# Design review of a minibinder against ribosomal protein uS15

The target was bacterial small ribosomal subunit protein uS15.

Target sequence: MSISLARKADVRKDHGRHDSDTGSPEVQIAVLTDRIKTLQDHFADHKHDHSSRRGLLAMVSRRNSLLRYLQRKNRDSYLETIKKLGLRK

Starting binder sequence: SIEEENALEDALLETFRSNYKLLGKFFEEAKEEYKDDPNSREVREDEREFRKFLRISREQKEAIERRRRANQ

Folding the sequences together gives this model.
């Protein structure tokens, strides 16, 4: 029986697809923006990391959904979030 | 001010354009990786996310443009 590799693969994959977020939309956007930047830098050196490519797609889509939600719900927070994140300055 | 708001939203639109180019490339790469199973769950999920990104970006761009016209 393969002991460690299969168990490592099973550990937290379901956690990454959970829709319940405990942080505010603004916090989630900030975290996603940091992860997106880190992952983009990773691709400069690791072009064939297929798992990371799928992760990047999901993170960009989720961040854009949260921004659209903020834009509808609280424009002041939306503008502050854009400013704070430095999205393309 | 209106000028500051416009500059912030222009930066967001530029980010959407950059993301569109990157995500389009990734979607094409996913299709090549799964060319023997083009109806795979992986390709379908990637396509759904990419189309969602396109819809959200278009709606946001249109909302920004409507607001700018209303402020003239």
């Amino acid at each position: 029986m393969s002991i460690s590799l299969a168990r490592k693969a099973d550990v937290r994959k379901d956690h990454g697809r959970h829709d319940s977020d405990t942080g505010s939309p603004e916090v989630q956007i900030a975290v996603l923006t940091d992860r997106i930047k880190t992952l983009q830098d990773h691709f400069a050196d690791h072009k064939h990391d297929h798992s990371s490519r799928r992760g990047l797609l999901a993170m960009v889509s989720r961040r854009n959904s949260l921004l659209r939600y903020l834009q509808r719900k609280n424009r002041d927070s939306y503008l502050e979030t854009i400013k704070k994140l430095g999205l393309r300055k | 001010s209106i000028e500051e708001e416009n500059a912030l939203e222009d930066a967001l639109l530029e980010t959407f354009r950059s993301n569109y180019k990157l995500l389009g490339k990734f979607f094409e790469e996913a299709k090549e990786e799964y060319k023997d199973d083009p109806n795979s769950r992986e390709v379908r999920e990637d396509e759904r996310e990419f189309r969602k990104f396109l819809r959200i970006s278009r709606e946001q761009k249109e909302a920004i443009e409507r607001r700018r016209r209303a402020n003239q």

All structures and binding effects described here were predicted by computation, not measured.

## Phe26Val

Binder Phe26, which rested against target Phe43, Arg53 and Leu56, became valine. Predicted binding was about the same, and the starting design was kept. Valine lost target Leu56 but held the others, suggesting that a smaller hydrophobic group could serve here.

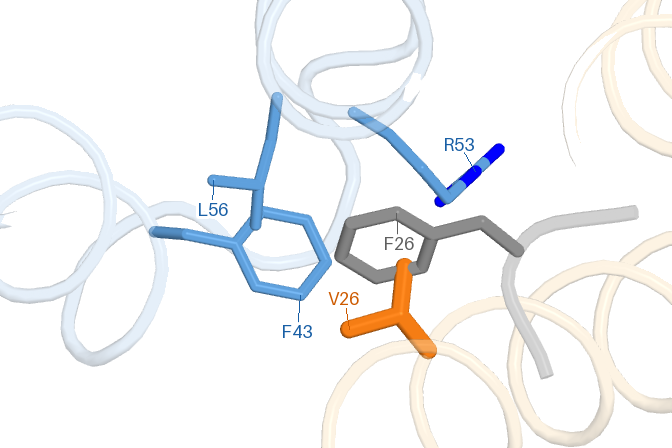
Phe26Val, with the old side chain gray, the new one orange, and target Phe43, Arg53 and Leu56 blue. Only one of the repeated predictions is pictured each time, with dashes for its possible hydrogen bonds; the text goes by what most predictions agree on, which may be fewer bonds.

## Glu9Asp/Ser18Lys/Leu23Tyr

Binder Glu9 engaged target Arg75 and Tyr78, Ser18 had no stable partner, and Leu23 lay against target Leu57 and Val60. Together, the replacements pushed predicted binding downward and were dropped. Asp9 kept the polar bonds but stopped packing against target Tyr78, Lys18 stayed free, and Tyr23 added target Leu56. Binder Phe26 also left target Phe43. Lost packing may explain the decline, but no replacement was isolated.

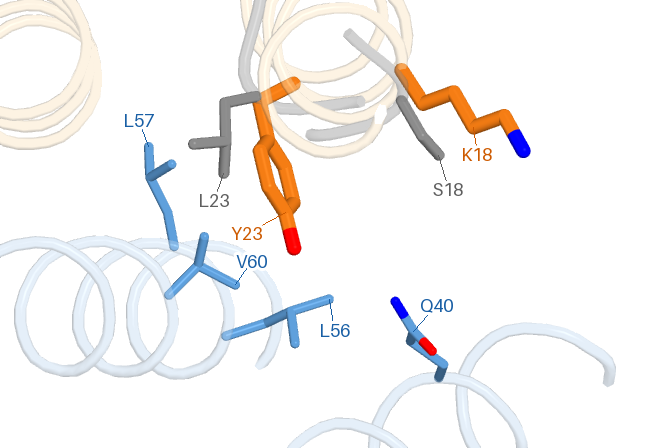
Leu23Tyr and Ser18Lys with target Gln40, Leu56, Leu57 and Val60.

## Glu5Tyr/Phe26Glu

Binder Glu5 formed a salt bridge with target Arg75 and touched Leu79, while binder Phe26 covered the target's Phe43 patch. The prediction for this mutant was a large loss. No reliable bound arrangement emerged. Removing a salt bridge and putting charge against a hydrophobic surface could each have hurt.

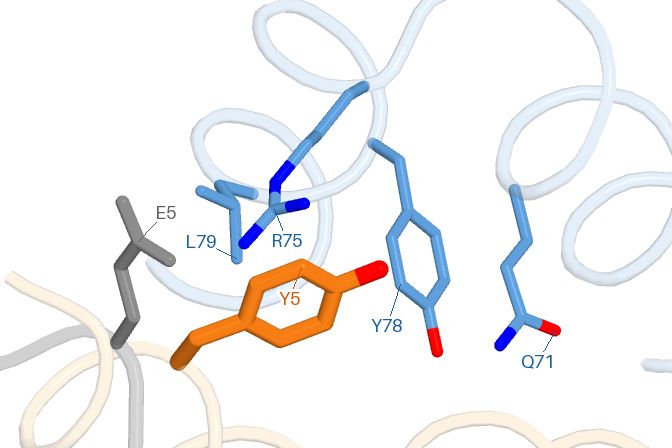
Glu5Tyr with target Gln71, Arg75, Tyr78 and Leu79.

## Leu23Trp/Phe26Asp

The binder was changed at Leu23 and Phe26, which together covered target Phe43, Arg53, Leu56, Leu57 and Val60. Severe impairment of predicted binding followed, and the mutant could not be placed with confidence. Aspartate is costly to strip of water, making it a plausible cause, although tryptophan's bulk may have contributed.

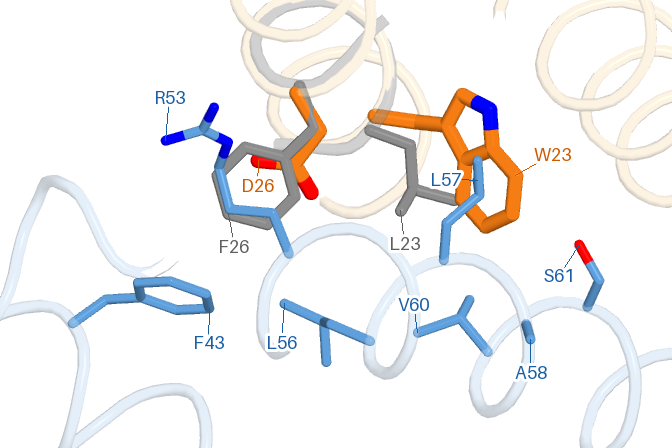
Leu23Trp/Phe26Asp laid onto the earlier pose, with target Phe43, Arg53, Leu56, Leu57 and Val60.

## Leu12Lys/Ala30Gly/Arg67Gly

Binder Leu12 nestled against target Tyr78 and Ile82, Ala30 had no lasting contact, and Arg67 lay against the like-charged target Arg75. These replacements drove predicted binding far downward, leaving no trustworthy complex. Lysine may have disrupted a hydrophobic contact, and the glycines may have loosened both helices.

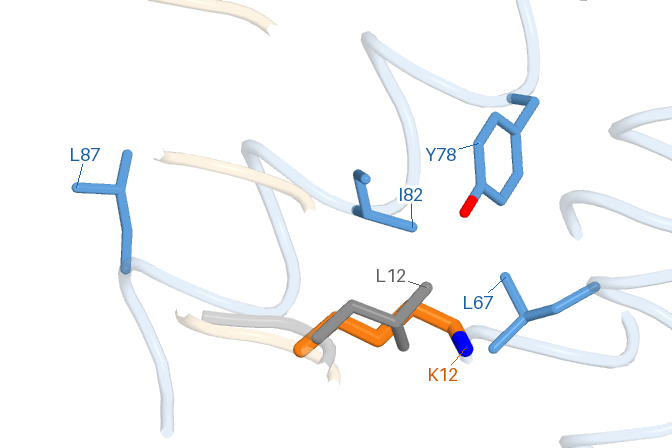
Leu12Lys with target Leu67, Tyr78, Ile82 and Leu87.

## Leu23Tyr/Asp46Thr

Binder Leu23 touched target Leu57 and Val60, and binder Asp46 formed a salt bridge with target Arg54. The computed verdict was a gain, making this the best design so far. Tyr23 extended to target Leu56, while Thr46 traded the salt bridge for packing against the same arginine. Broader coverage may have helped, but Tyr23 had also appeared in a losing mutant and could not take sole credit.

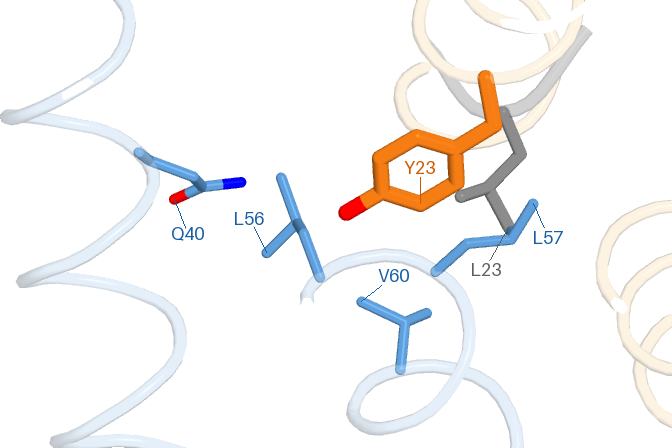
Leu23Tyr with target Gln40, Leu56, Leu57 and Val60.

## Phe26Gln/Tyr34Thr

The binder was altered at Phe26, on the target's Phe43 patch, and Tyr34, against target His50. Predicted binding fell far below that of the best design so far. The binder shifted: Gln26 met target Arg62 and Tyr69, and Thr34 had no steady partner. Losing the aromatic contacts probably removed an anchor for the original arrangement.

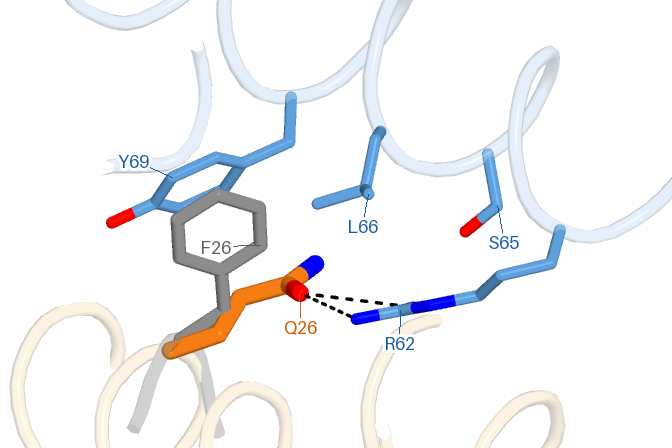
Phe26Gln, with the old binder laid onto the new pose, and target Arg62, Ser65, Leu66 and Tyr69.

## Tyr23Trp/Ala30Glu

Binder Tyr23 covered target Leu56, Leu57 and Val60, while binder Ala30 grazed target His50 and Arg53. The pair left predicted binding essentially unmoved and was not kept. Trp23 exchanged target Val60 for Arg53, and Glu30 touched target His50 and formed a salt bridge with Arg54. Lost packing by binder Phe26 and Tyr34 may have offset these additions.

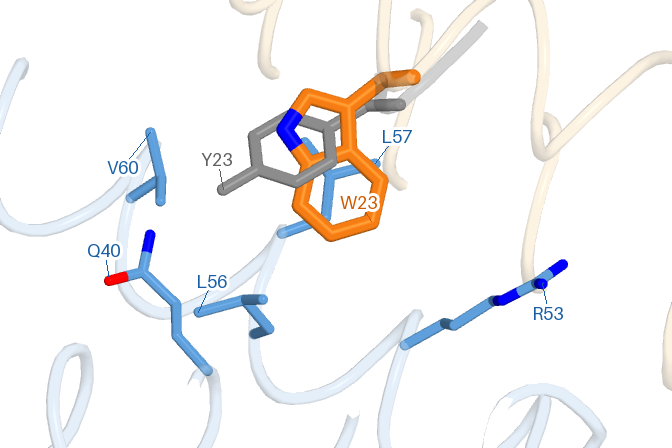
Tyr23Trp with target Arg53, Leu56, Leu57 and Val60.

## Tyr23Asp/Glu49Leu

Binder Tyr23 occupied the hydrophobic surface around target Leu57, and binder Glu49 touched target Leu57 and Ala58. The binding prediction was a heavy loss, with no dependable pose. A short, charged aspartate likely suited that surface poorly, though the leucine's share remained unknown.

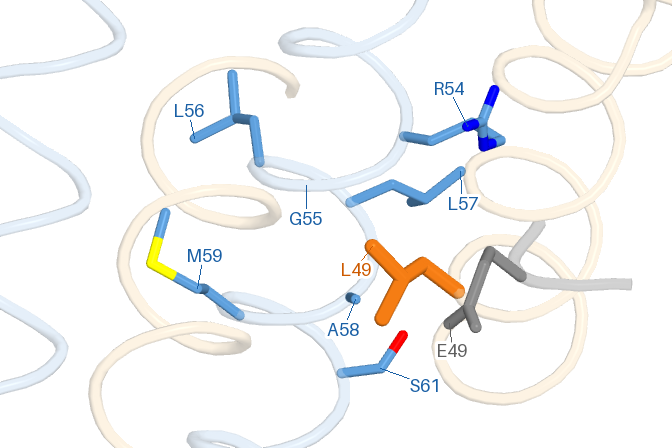
Glu49Leu laid onto the earlier pose, with target Arg54, Leu57, Ala58 and Ser61.

## Asn19Trp/Phe26Asp/Glu29Gln

This mutant changed binder Asn19, which brushed target Gln40 and Val60; Phe26, on the target's Phe43 patch; and Glu29, salt-bridged to target Arg53. Modelled binding was greatly impaired, and no convincing complex formed. As with earlier acidic replacements at position 26, lost hydrophobic packing was a likely but unisolated cause.

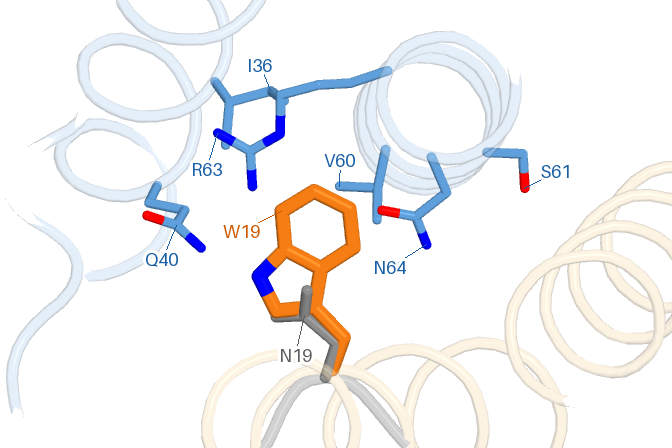
Asn19Trp laid onto the earlier pose, with target Gln40, Val60, Arg63 and Asn64.

## Arg55Ala

Binder Arg55, which had no consistent target contact, became alanine. This pushed predicted binding upward, and the replacement joined Leu23Tyr/Asp46Thr in the best design so far. Ala55 also lacked a partner, so contacts did not explain the gain. Less positive charge near an arginine-rich target was one possibility.

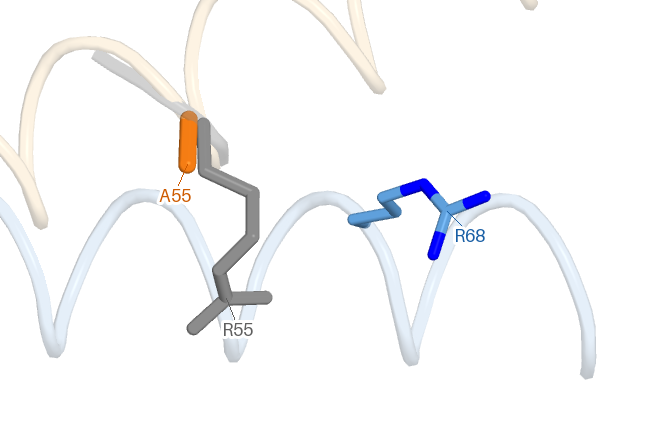
Arg55Ala with target Arg68.

## Leu12Asp

Binder Leu12, now resting against target Leu87, became aspartate. The call on predicted binding was a large loss. Asp12 hydrogen-bonded to target Tyr78 and touched Ile82, but binder Glu9 lost target Tyr78 and binder Phe16 lost target Asn64. Together with the earlier lysine mutant, this suggested that the site tolerated neither charge.

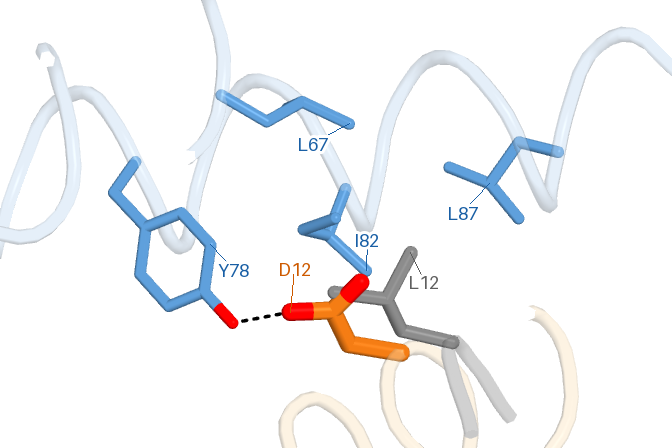
Leu12Asp with target Leu67, Tyr78, Ile82 and Leu87.

## Asn19Glu

Glutamate replaced binder Asn19, which only skimmed target Val60. Weaker predicted binding followed. Glu19 gained a salt bridge to target Arg63 and a hydrogen bond to Asn64, while binder Thr15 and Glu33 lost contacts with target Leu87 and His48, respectively. Those losses may have outweighed the new bonds, but the contacts gave no clear answer.

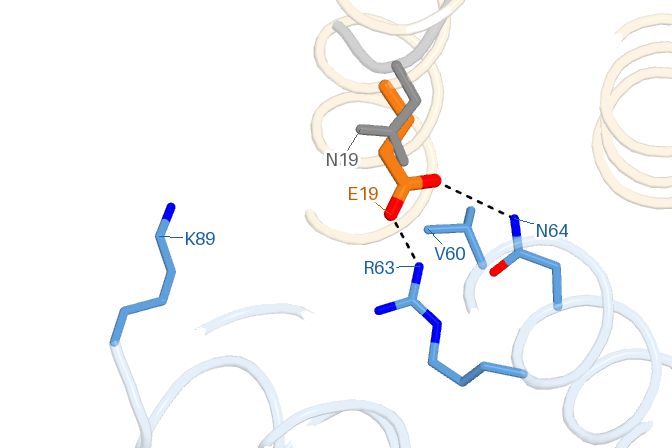
Asn19Glu with target Val60, Arg63, Asn64 and Lys89.

## Lys21Glu

Binder Lys21, with no regular target partner, became glutamate. The charge reversal sent predicted binding sharply downward. Glu21 also stayed unengaged, while contacts changed elsewhere, including loss of the hydrogen bond from binder Gln60 to target Tyr78. Nothing local explained so large an effect.

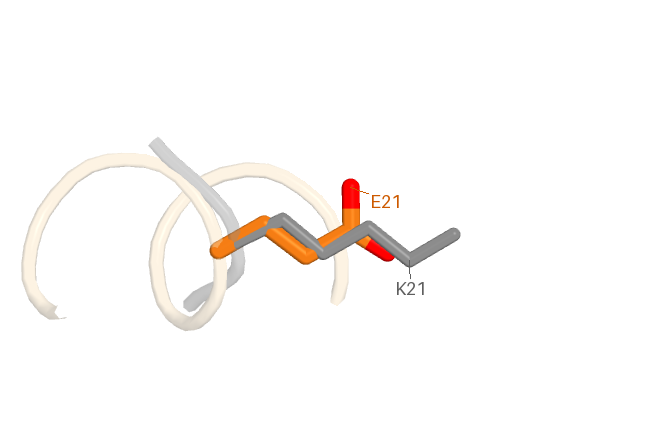
Lys21Glu, with no target residue close enough to draw.

## Glu9Asp/Asn19Glu/Ala30Val

Binder Glu9 engaged target Arg75 and Tyr78, Asn19 grazed target Val60, and Ala30 touched target His50. The predicted result was a gain, and all three replacements entered the best design so far. Asp9 kept the polar bonds, Glu19 bonded to target Arg63 and Asn64, and Val30 stayed against target His50. Binder Leu12 and Phe50 gained packing against target Ile82 and Leu57, respectively. Asn19Glu had lost alone and Glu9Asp in another combination, so the benefit might have come from valine or from the replacements acting together.

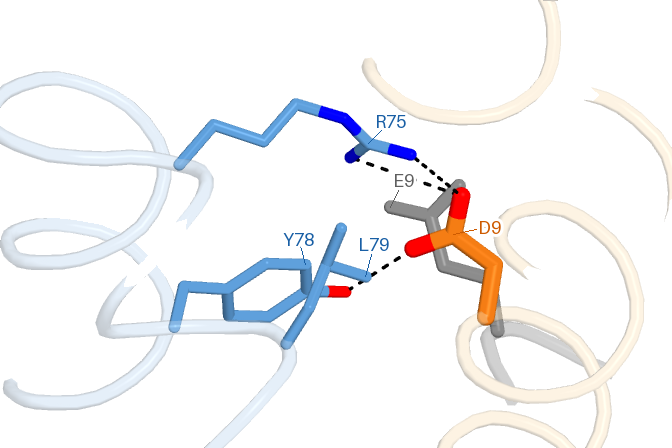
Glu9Asp with target Arg75, Tyr78 and Leu79.

## Glu14Ala

Binder Glu14, in marginal contact with target Lys89, was shortened to alanine. No net effect on predicted binding followed, and glutamate was retained. Ala14 had no stable contact, and binder Gln60 lost its bond to target Tyr78. Position 14 appeared peripheral.

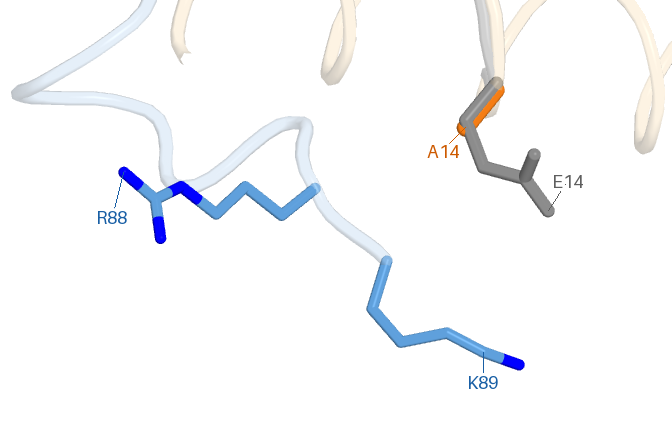
Glu14Ala with target Arg88 and Lys89.

## Gln60Met

Binder Gln60 lay against target Arg68 and hydrogen-bonded to Tyr78. Methionine left predicted binding basically where it was and was not adopted. It packed against target Leu67 and Arg68, perhaps compensating for the lost hydrogen bond and for another lost between binder Glu19 and target Asn64.

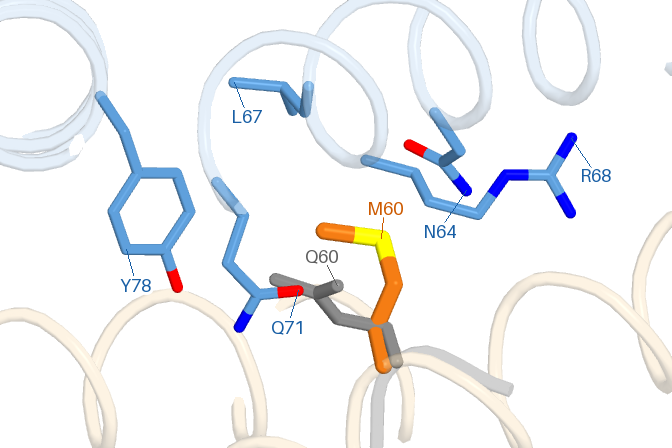
Gln60Met with target Asn64, Leu67, Arg68 and Tyr78.

## Glu9Asp/Asn19Glu/Leu23Tyr/Ala30Val/Asp46Thr/Arg55Ala

The best design overall carried these six replacements. Its predicted binding was far better than that of the starting design, and its interface was modelled with confidence.

Final binder sequence: SIEEENALDDALLETFRSEYKLYGKFFEEVKEEYKDDPNSREVRETEREFRKFLAISREQKEAIERRRRANQ

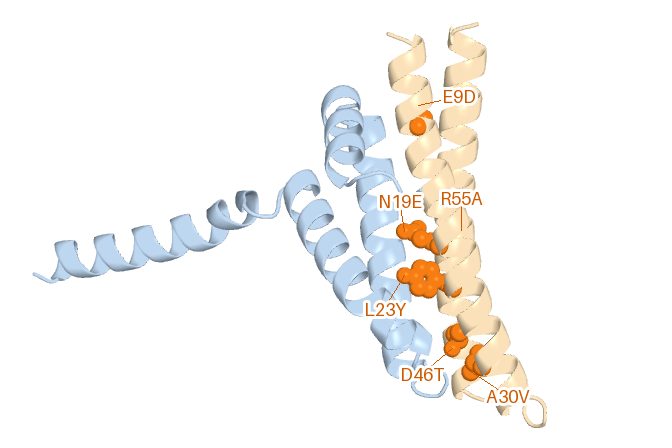
The final complex, with the target pale blue, the binder pale orange and the replaced side chains as orange spheres.

The predictions favored a hydrophobic center, with binder positions 23 and 26 covering target Phe43, Leu56, Leu57 and Val60. Tyrosine and phenylalanine filled these roles, while tryptophan at 23 (alongside Glu30) and valine at 26 were tolerated. Binder Leu8 and Leu12 covered a second patch around target Ile82.

Around these patches, the favored design paired acidic side chains with target arginines: binder Glu5 and Asp9 with Arg75, Glu19 with Arg63, Glu29 with Arg53, Glu42 and Glu45 with Arg54, and Glu59 with Arg68. An added salt bridge did not guarantee a gain, and Glu19 was favored only in combination. Ala55 was the only replacement favored on its own.

The predictions argued against charge at binder position 12 and, from combined mutants only, against aspartate at 23 or polar side chains at 26. They also favored keeping binder Lys21 over glutamate, even though it held no steady contact with the target.